Client: The target is a DUF3768 domain-containing protein: MEQLNYKIAQLNDECRQSGGRIGRLMLTEGFKVTFPIVDIAEINELVATYNDFNEENDPHSEHDMGFFDYQNYKIIWRIDYYDIDLNYRSEDPSNSQITTRVLTIMLASNY

The starting binder is a nanobody, numbered sequentially along its chain: QVQLVESGGGLVQPGRSLRLSCAASGYDVSGNFMAWYRQAPGKQRELVASINSRGSTKYADSVKGRFTISRDNGKNTVYLQMNSLKPEDTAVYYCNVLKGVYWGQGTQVTVSS

In silico complex, binder last:
Amino acid sequence: MEQLNYKIAQLNDECRQSGGRIGRLMLTEGFKVTFPIVDIAEINELVATYNDFNEENDPHSEHDMGFFDYQNYKIIWRIDYYDIDLNYRSEDPSNSQITTRVLTIMLASNY
Amino acid sequence: QVQLVESGGGLVQPGRSLRLSCAASGYDVSGNFMAWYRQAPGKQRELVASINSRGSTKYADSVKGRFTISRDNGKNTVYLQMNSLKPEDTAVYYCNVLKGVYWGQGTQVTVSS
């Protein structure tokens, strides 16, 4: 159980730190229309360097979601696990051979 | 907009049970993270129970074996079944989603003889 969570967190960190190039990046419509391209680039970097995980905010130690303030907005990022074809949830998120990670960045207000 | 409404709190004697409910709107409880926290007067808020997107659960040591977190996807609601209540369980209980982004207003649980 704990060893499985370390593997999932490692794969999630790799996806997040790559900006979704390992996996897929999804920017929601609300996020895209709110910010100029310069701010989107800065927010993407803040997501890639996010490291504010602890037992209170990440009790399962999966590193699969977080949030931070940017200007007057609360930004949420999350990783969801799909099969290779993006049709169903992954059967095993610790197995990168059968899993596509989707990194989504959004505004809390638009959730 | 996410809204969370806790209910089910009250005054009970030690050894009794309560079931707390967290009705969500604007957030699909199916396959997503949900948690219960509590805060007693003069104490820091603490995690009580959580359920992740895969259905795995975690519990604070002080409530293991007595409390159970579950969800009803048809009602978009998360529950905390609280058995064998002790005076130490007295607190305001909060439902939480998005790992701390959204909180309910809380429901008071008081366990007193």

Consultant: The structures and binding outcomes here are all predictions, with no measurements behind them.

Client: In the first trial, how does changing the binder's serine 53 to lysine stack up against the starting design?

Consultant: It comes out ahead on predicted binding and becomes the baseline. Ser53 only grazes the target's Arg89. Lys53 forms salt bridges with target Asp64 and Asp80 and hydrogen-bonds to the backbone of Ile79. Reaching those acidic groups apparently outweighs the like charge of the target's nearby Arg78.

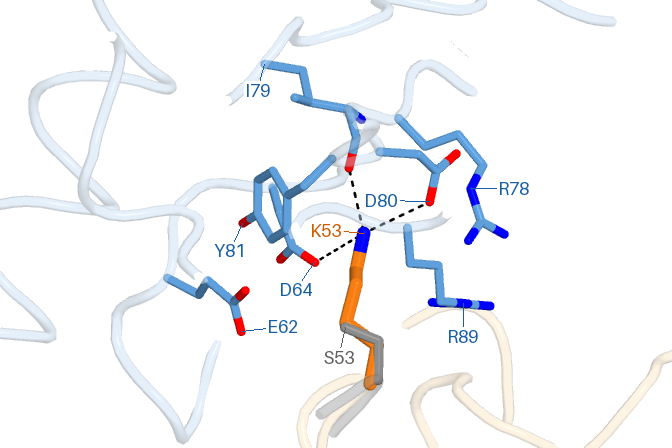
Serine 53 (gray) to lysine (orange), with target residues in blue, including Asp64, Arg78, Ile79 and Asp80. Dashes in these pictures mark polar contacts in a single prediction; a bond that most other predictions lack is treated as absent in the text.

Client: If we mutate glycine 31 to tyrosine, should we expect improvement?

Consultant: No, expect no meaningful change, so Gly31 stays. Its backbone hydrogen bond to target Arg89 gives way to packing against the same residue, perhaps an even trade.

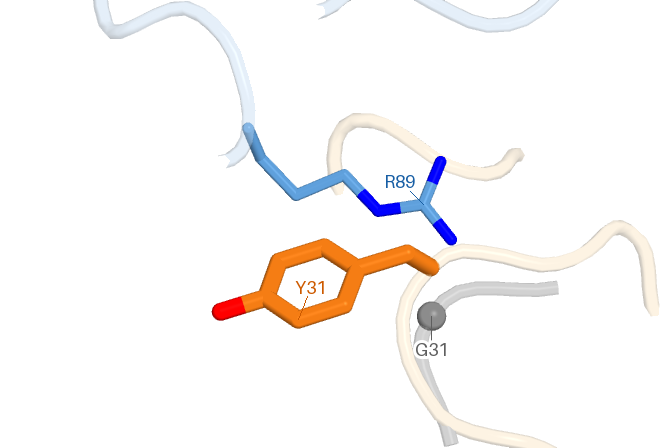
Glycine 31 to tyrosine, beside target Arg89.

Client: Does the serine 30 to tyrosine variant retain less affinity than the baseline?

Consultant: No, predicted affinity is about the same. Ser30 hardly reaches target Arg89, and the larger tyrosine finds no stable partner. The baseline keeps serine.

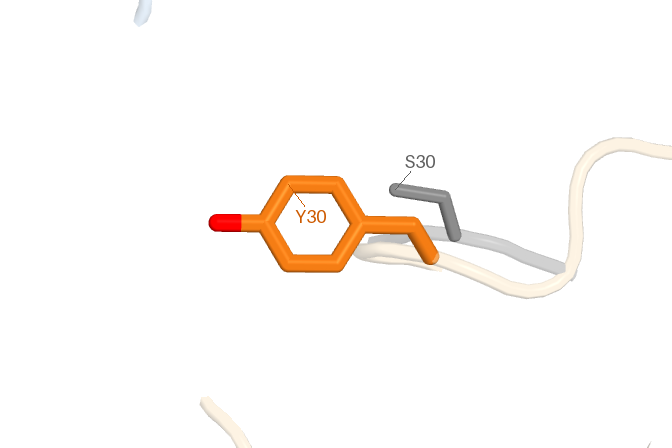
Serine 30 to tyrosine, with no target residue near enough to show.

Client: Does asparagine 32 to arginine strengthen binding?

Consultant: No, modelled binding gets weaker, so Asn32 stays. Arginine gains a salt bridge to target Asp80 but replaces a hydrogen bond to target Arg78 with a close approach of positive charges. The binder also loses Gly31's bond to target Arg89 and Val101's packing against target Ile76. The new bridge seems too little compensation.

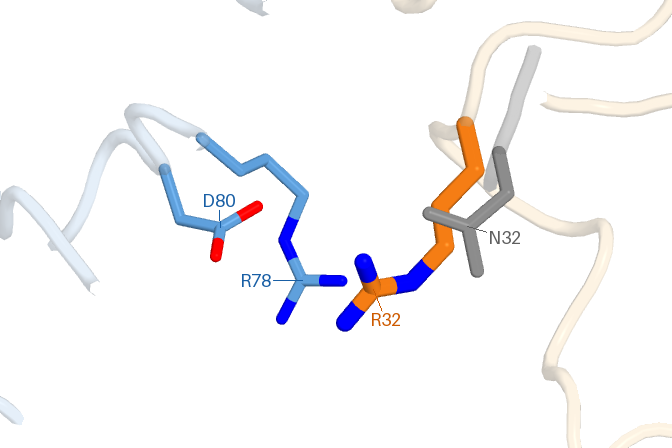
Asparagine 32 to arginine, with target Arg78 and Asp80.

Client: Is glycine 26 to leucine deleterious to binding?

Consultant: Yes, it is predicted to be, and it is dropped. Gly26 brushes target Tyr111, while leucine makes no lasting contact. That hardly explains the decline, though the loop may need glycine's flexibility.

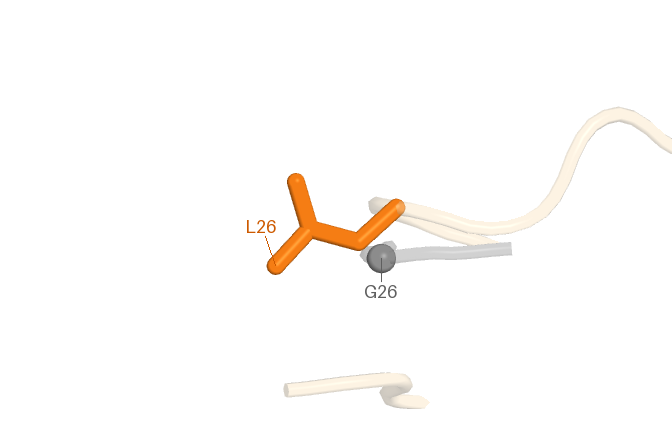
Glycine 26 to leucine, with no target residue within drawing range.

Client: Does combining serine 50 to phenylalanine, asparagine 52 to glutamine, glycine 100 to arginine and tyrosine 102 to glycine outperform the baseline?

Consultant: No, it is predicted to underperform badly, and none is kept. In the baseline, Ser50 hydrogen-bonds to target His60, Asn52 to target Glu62 and Tyr102 to the backbone of target Ala108, while Gly100 skims target Phe67. The variant cannot be placed reliably on the target, so its contacts are unknown and no single mutation can be blamed.

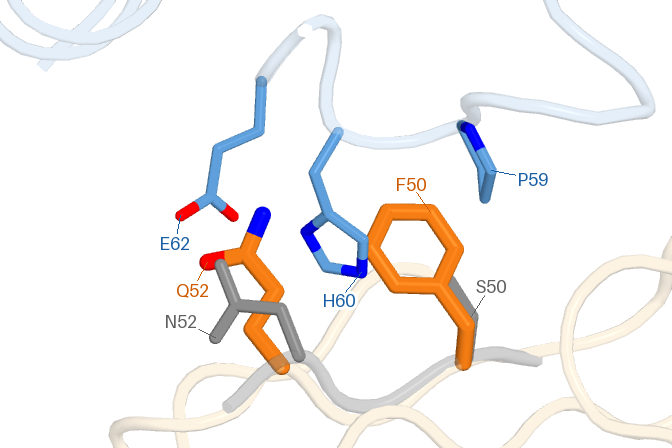
Serine 50 to phenylalanine and asparagine 52 to glutamine, overlaid on the baseline's pose near target Pro59, His60 and Glu62.

Client: How does threonine 57 to serine compare with the baseline?

Consultant: Roughly level in predicted binding, so Thr57 stays. Either residue makes only glancing contact with target His60. The binder's Lys58 stops packing against target Pro59, at no evident cost.

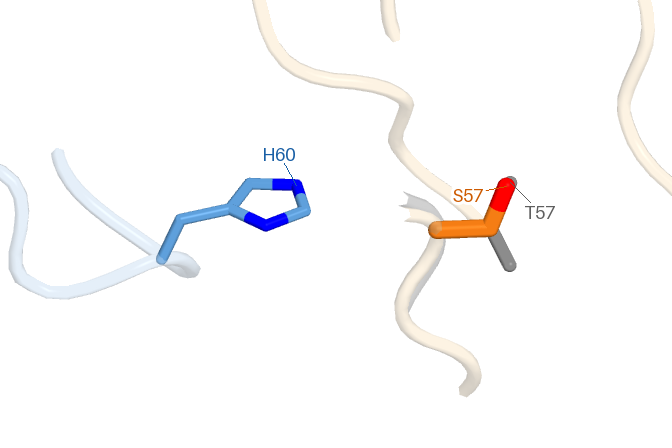
Threonine 57 to serine, near target His60.

Client: Should we expect leucine 98 to valine to improve the binder?

Consultant: No, expect much the same binding, and Leu98 remains. Both side chains rest against target Met65 and Tyr111. Val98 and the binder's Tyr102 also pick up target Ile76, without benefit. Either aliphatic residue seems to suit this hydrophobic patch.

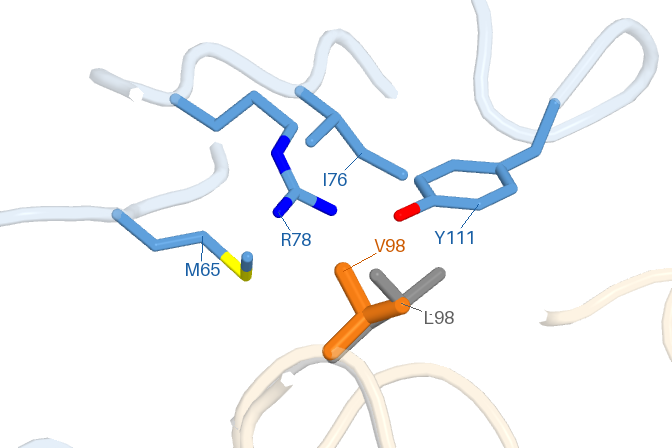
Leucine 98 to valine, among target Met65, Ile76, Arg78 and Tyr111.

Client: Does lysine 99 to methionine leave the binder with less affinity?

Consultant: Yes, it is computed to retain less, so the baseline stands. Lys99 forms salt bridges with target Asp58 and Asp64 and lies against Asn57 and Met65. Methionine only packs against target Asn57 and Pro59, probably a poor exchange for polar bonds in this acidic region.

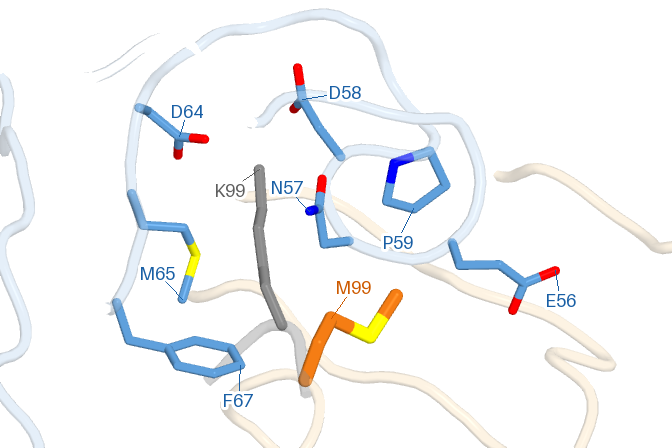
Lysine 99 to methionine, with target Asn57, Asp58, Pro59, Asp64 and Met65.

Client: Does lysine 53 to leucine make binding stronger?

Consultant: No, predicted binding weakens, and Lys53 stays. Leucine leans on target Tyr81 but cannot keep the salt bridges to Asp64 and Asp80 or the bond to Ile79's backbone. With serine also behind lysine, the site appears to reward a long, positively charged side chain.

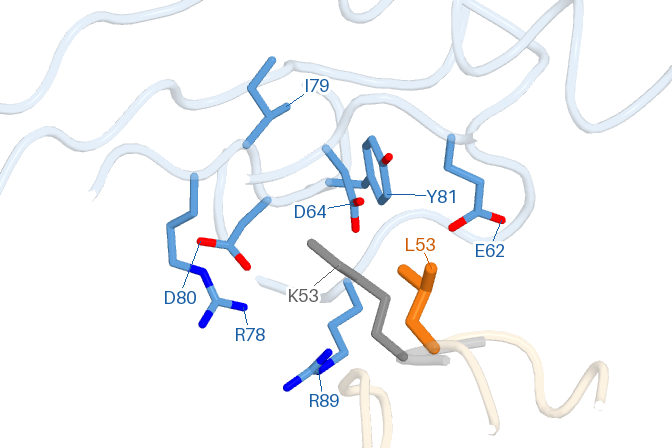
Lysine 53 to leucine, with target Asp64, Ile79, Asp80 and Tyr81.

Client: Is it deleterious to combine asparagine 32 to glycine, serine 50 to aspartate, arginine 54 to serine and lysine 99 to glycine?

Consultant: Yes, severely so in the prediction, and the set is discarded. It replaces the side chains that hydrogen-bond to target Arg78, His60 and Asn5 and form salt bridges with Glu62, Asp58 and Asp64. Those losses may add up, but with no dependable arrangement of the complex, the new contacts are unknown and the effects cannot be separated.

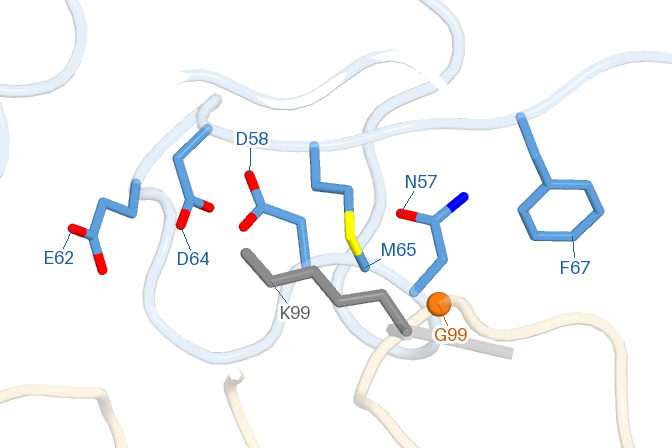
Lysine 99 to glycine, overlaid on the baseline's pose near target Asn57, Asp58, Asp64 and Met65.

Client: Does the valine 101 to leucine variant outperform the baseline?

Consultant: Yes, it does in modelled binding, and it becomes the baseline. Leucine keeps valine's contacts with target Phe67 and Ile76 and also reaches Lys74, so the extra carbon plausibly covers this surface more fully. Meanwhile the binder's Lys58 shifts its packing from target Pro59 to His60.

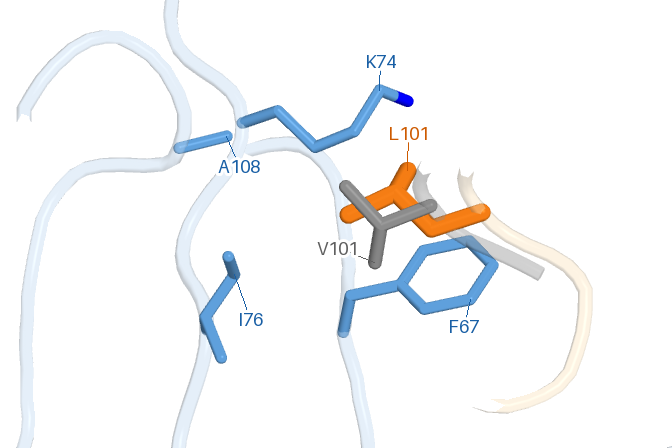
Valine 101 to leucine, with target Phe67, Lys74, Ile76 and Ala108.

Client: How does a variant with asparagine 52 to threonine, threonine 57 to serine, lysine 58 to tyrosine and tyrosine 102 to alanine stack up?

Consultant: Far behind the baseline in the prediction, so it is set aside. Thr52 still packs against target His60 but lacks the hydrogen bond to Glu62. Tyr58 gives up lysine's salt bridge to target Glu2 and only skims Pro59 and His60. Ala102 loses a marginal contact with target Ala108, while Ser57 still grazes target His60. Ser57 alone is neutral in its earlier trial, which points toward the others without singling one out.

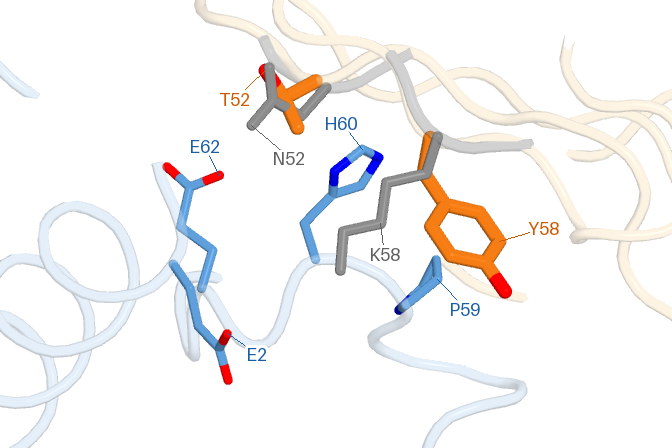
Lysine 58 to tyrosine and asparagine 52 to threonine, with target Glu2, Pro59, His60 and Glu62.

Client: If we introduce lysine 99 to asparagine, should binding improve?

Consultant: No, expect no real change, and the baseline stands. The salt bridges to target Asp58 and Asp64 disappear, but asparagine keeps the packing against target Asn57 and Met65 and hydrogen-bonds to Asn57's backbone. Set beside methionine's result, this suggests that charge is dispensable if polar bonding and that packing remain.

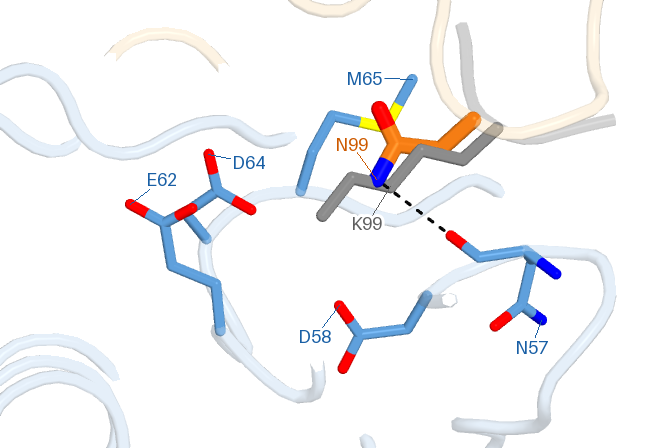
Lysine 99 to asparagine, with target Asn57, Asp58, Asp64 and Met65.

Client: Is less affinity retained with tyrosine 27 to leucine, arginine 54 to serine, serine 56 to leucine and lysine 99 to histidine together?

Consultant: No, this variant is predicted to hold more, and it becomes the baseline. Leu27 takes over tyrosine's packing against target Tyr111. Ser54 gives up arginine's contacts with target Asn5, Ile8 and Glu62. Leu56 grazes target His60, as serine does, and now Asn5 too. His99 trades lysine's salt bridges for hydrogen bonds to target Asp64 and the backbone of Asn57, while staying against Met65. The binder's Gly31 also gains a backbone hydrogen bond to target Arg78. The new bonds may help, but no mutation can be credited alone.

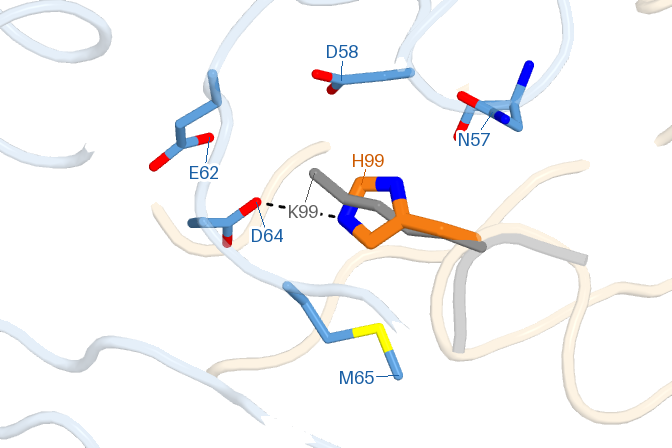
Lysine 99 to histidine, with target Asn57, Asp58, Asp64 and Met65.

Client: Does leucine 101 to glycine strengthen binding?

Consultant: No, computed binding gets much weaker, so Leu101 stays. Its packing against target Phe67, Lys74 and Ile76 shrinks to a faint touch on Lys74, and the binder's Lys53 comes away from target Tyr81. The progression from glycine through valine to leucine suggests that hydrophobic bulk matters here.

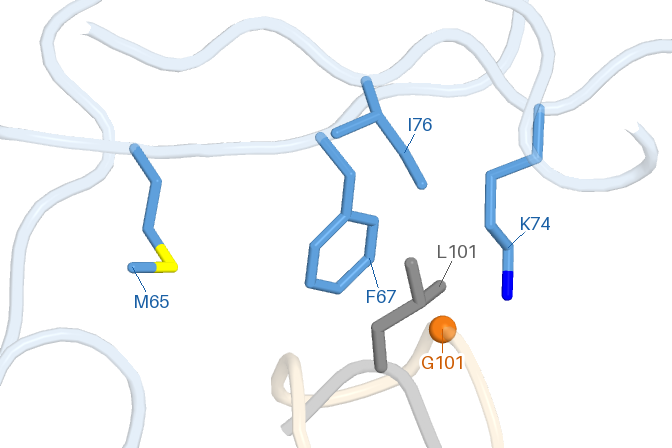
Leucine 101 to glycine, with target Met65, Phe67, Lys74 and Ile76.

Client: Is asparagine 32 to tryptophan deleterious?

Consultant: Yes, the predicted loss is large, and Asn32 stays. Tryptophan packs against target Met65, Arg78 and Tyr111 but forfeits the hydrogen bond to Arg78. The binder's Leu98 also loses target Tyr111, and His99 its bond to target Asp64. As with arginine, a big side chain here seems to disturb its neighbours.

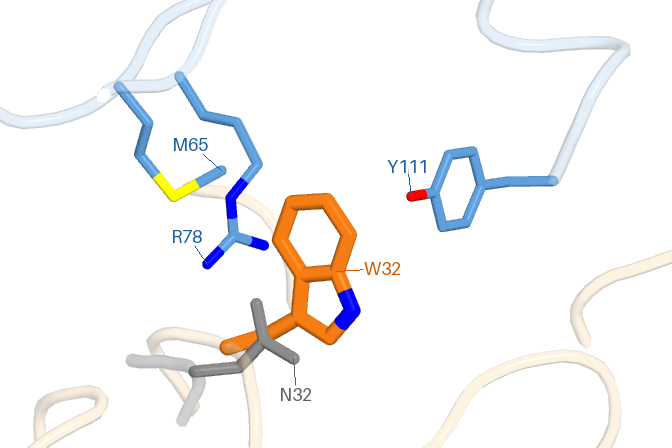
Asparagine 32 to tryptophan, with target Met65, Arg78 and Tyr111.

Client: Which design is best overall?

Consultant: The current baseline, which is predicted to bind far better than the start. It carries tyrosine 27 to leucine, serine 53 to lysine, arginine 54 to serine, serine 56 to leucine, lysine 99 to histidine and valine 101 to leucine.

Its sequence is: QVQLVESGGGLVQPGRSLRLSCAASGLDVSGNFMAWYRQAPGKQRELVASINKSGLTKYADSVKGRFTISRDNGKNTVYLQMNSLKPEDTAVYYCNVLHGLYWGQGTQVTVSS

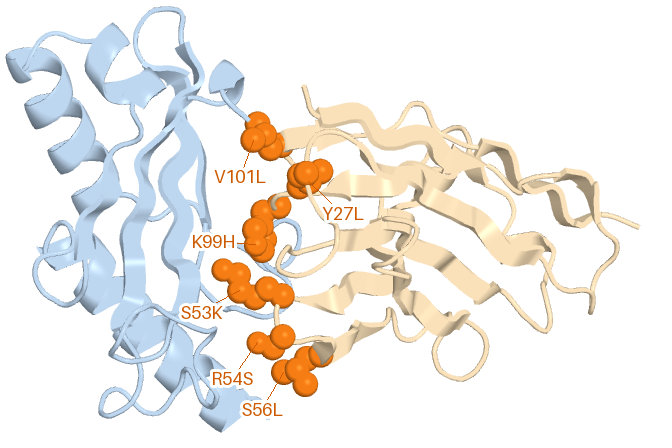
The final complex, with the target pale blue, the binder pale orange and side chains that differ from the start as orange spheres.

Client: What does this target want from a binder?

Consultant: The predictions most clearly favor lysine at binder position 53, reaching target Asp64 and Asp80, and a leucine-sized hydrophobic residue at 101, against target Phe67, Lys74 and Ile76. They favor a compact hydrogen-bonding residue at 32, facing target Arg78, and a polar one at 99 that bonds to the target's acidic loop while touching Met65. Leucine or valine serves at 98.

They also support keeping the binder's Ser50, Asn52 and Lys58 around target His60, and Tyr102 by target Ala108, though that evidence comes only from combined mutations. They disfavor bulk at 32, leucine at 26 or 53, methionine at 99 and glycine at 101, and show nothing gained from tyrosine at 30 or 31.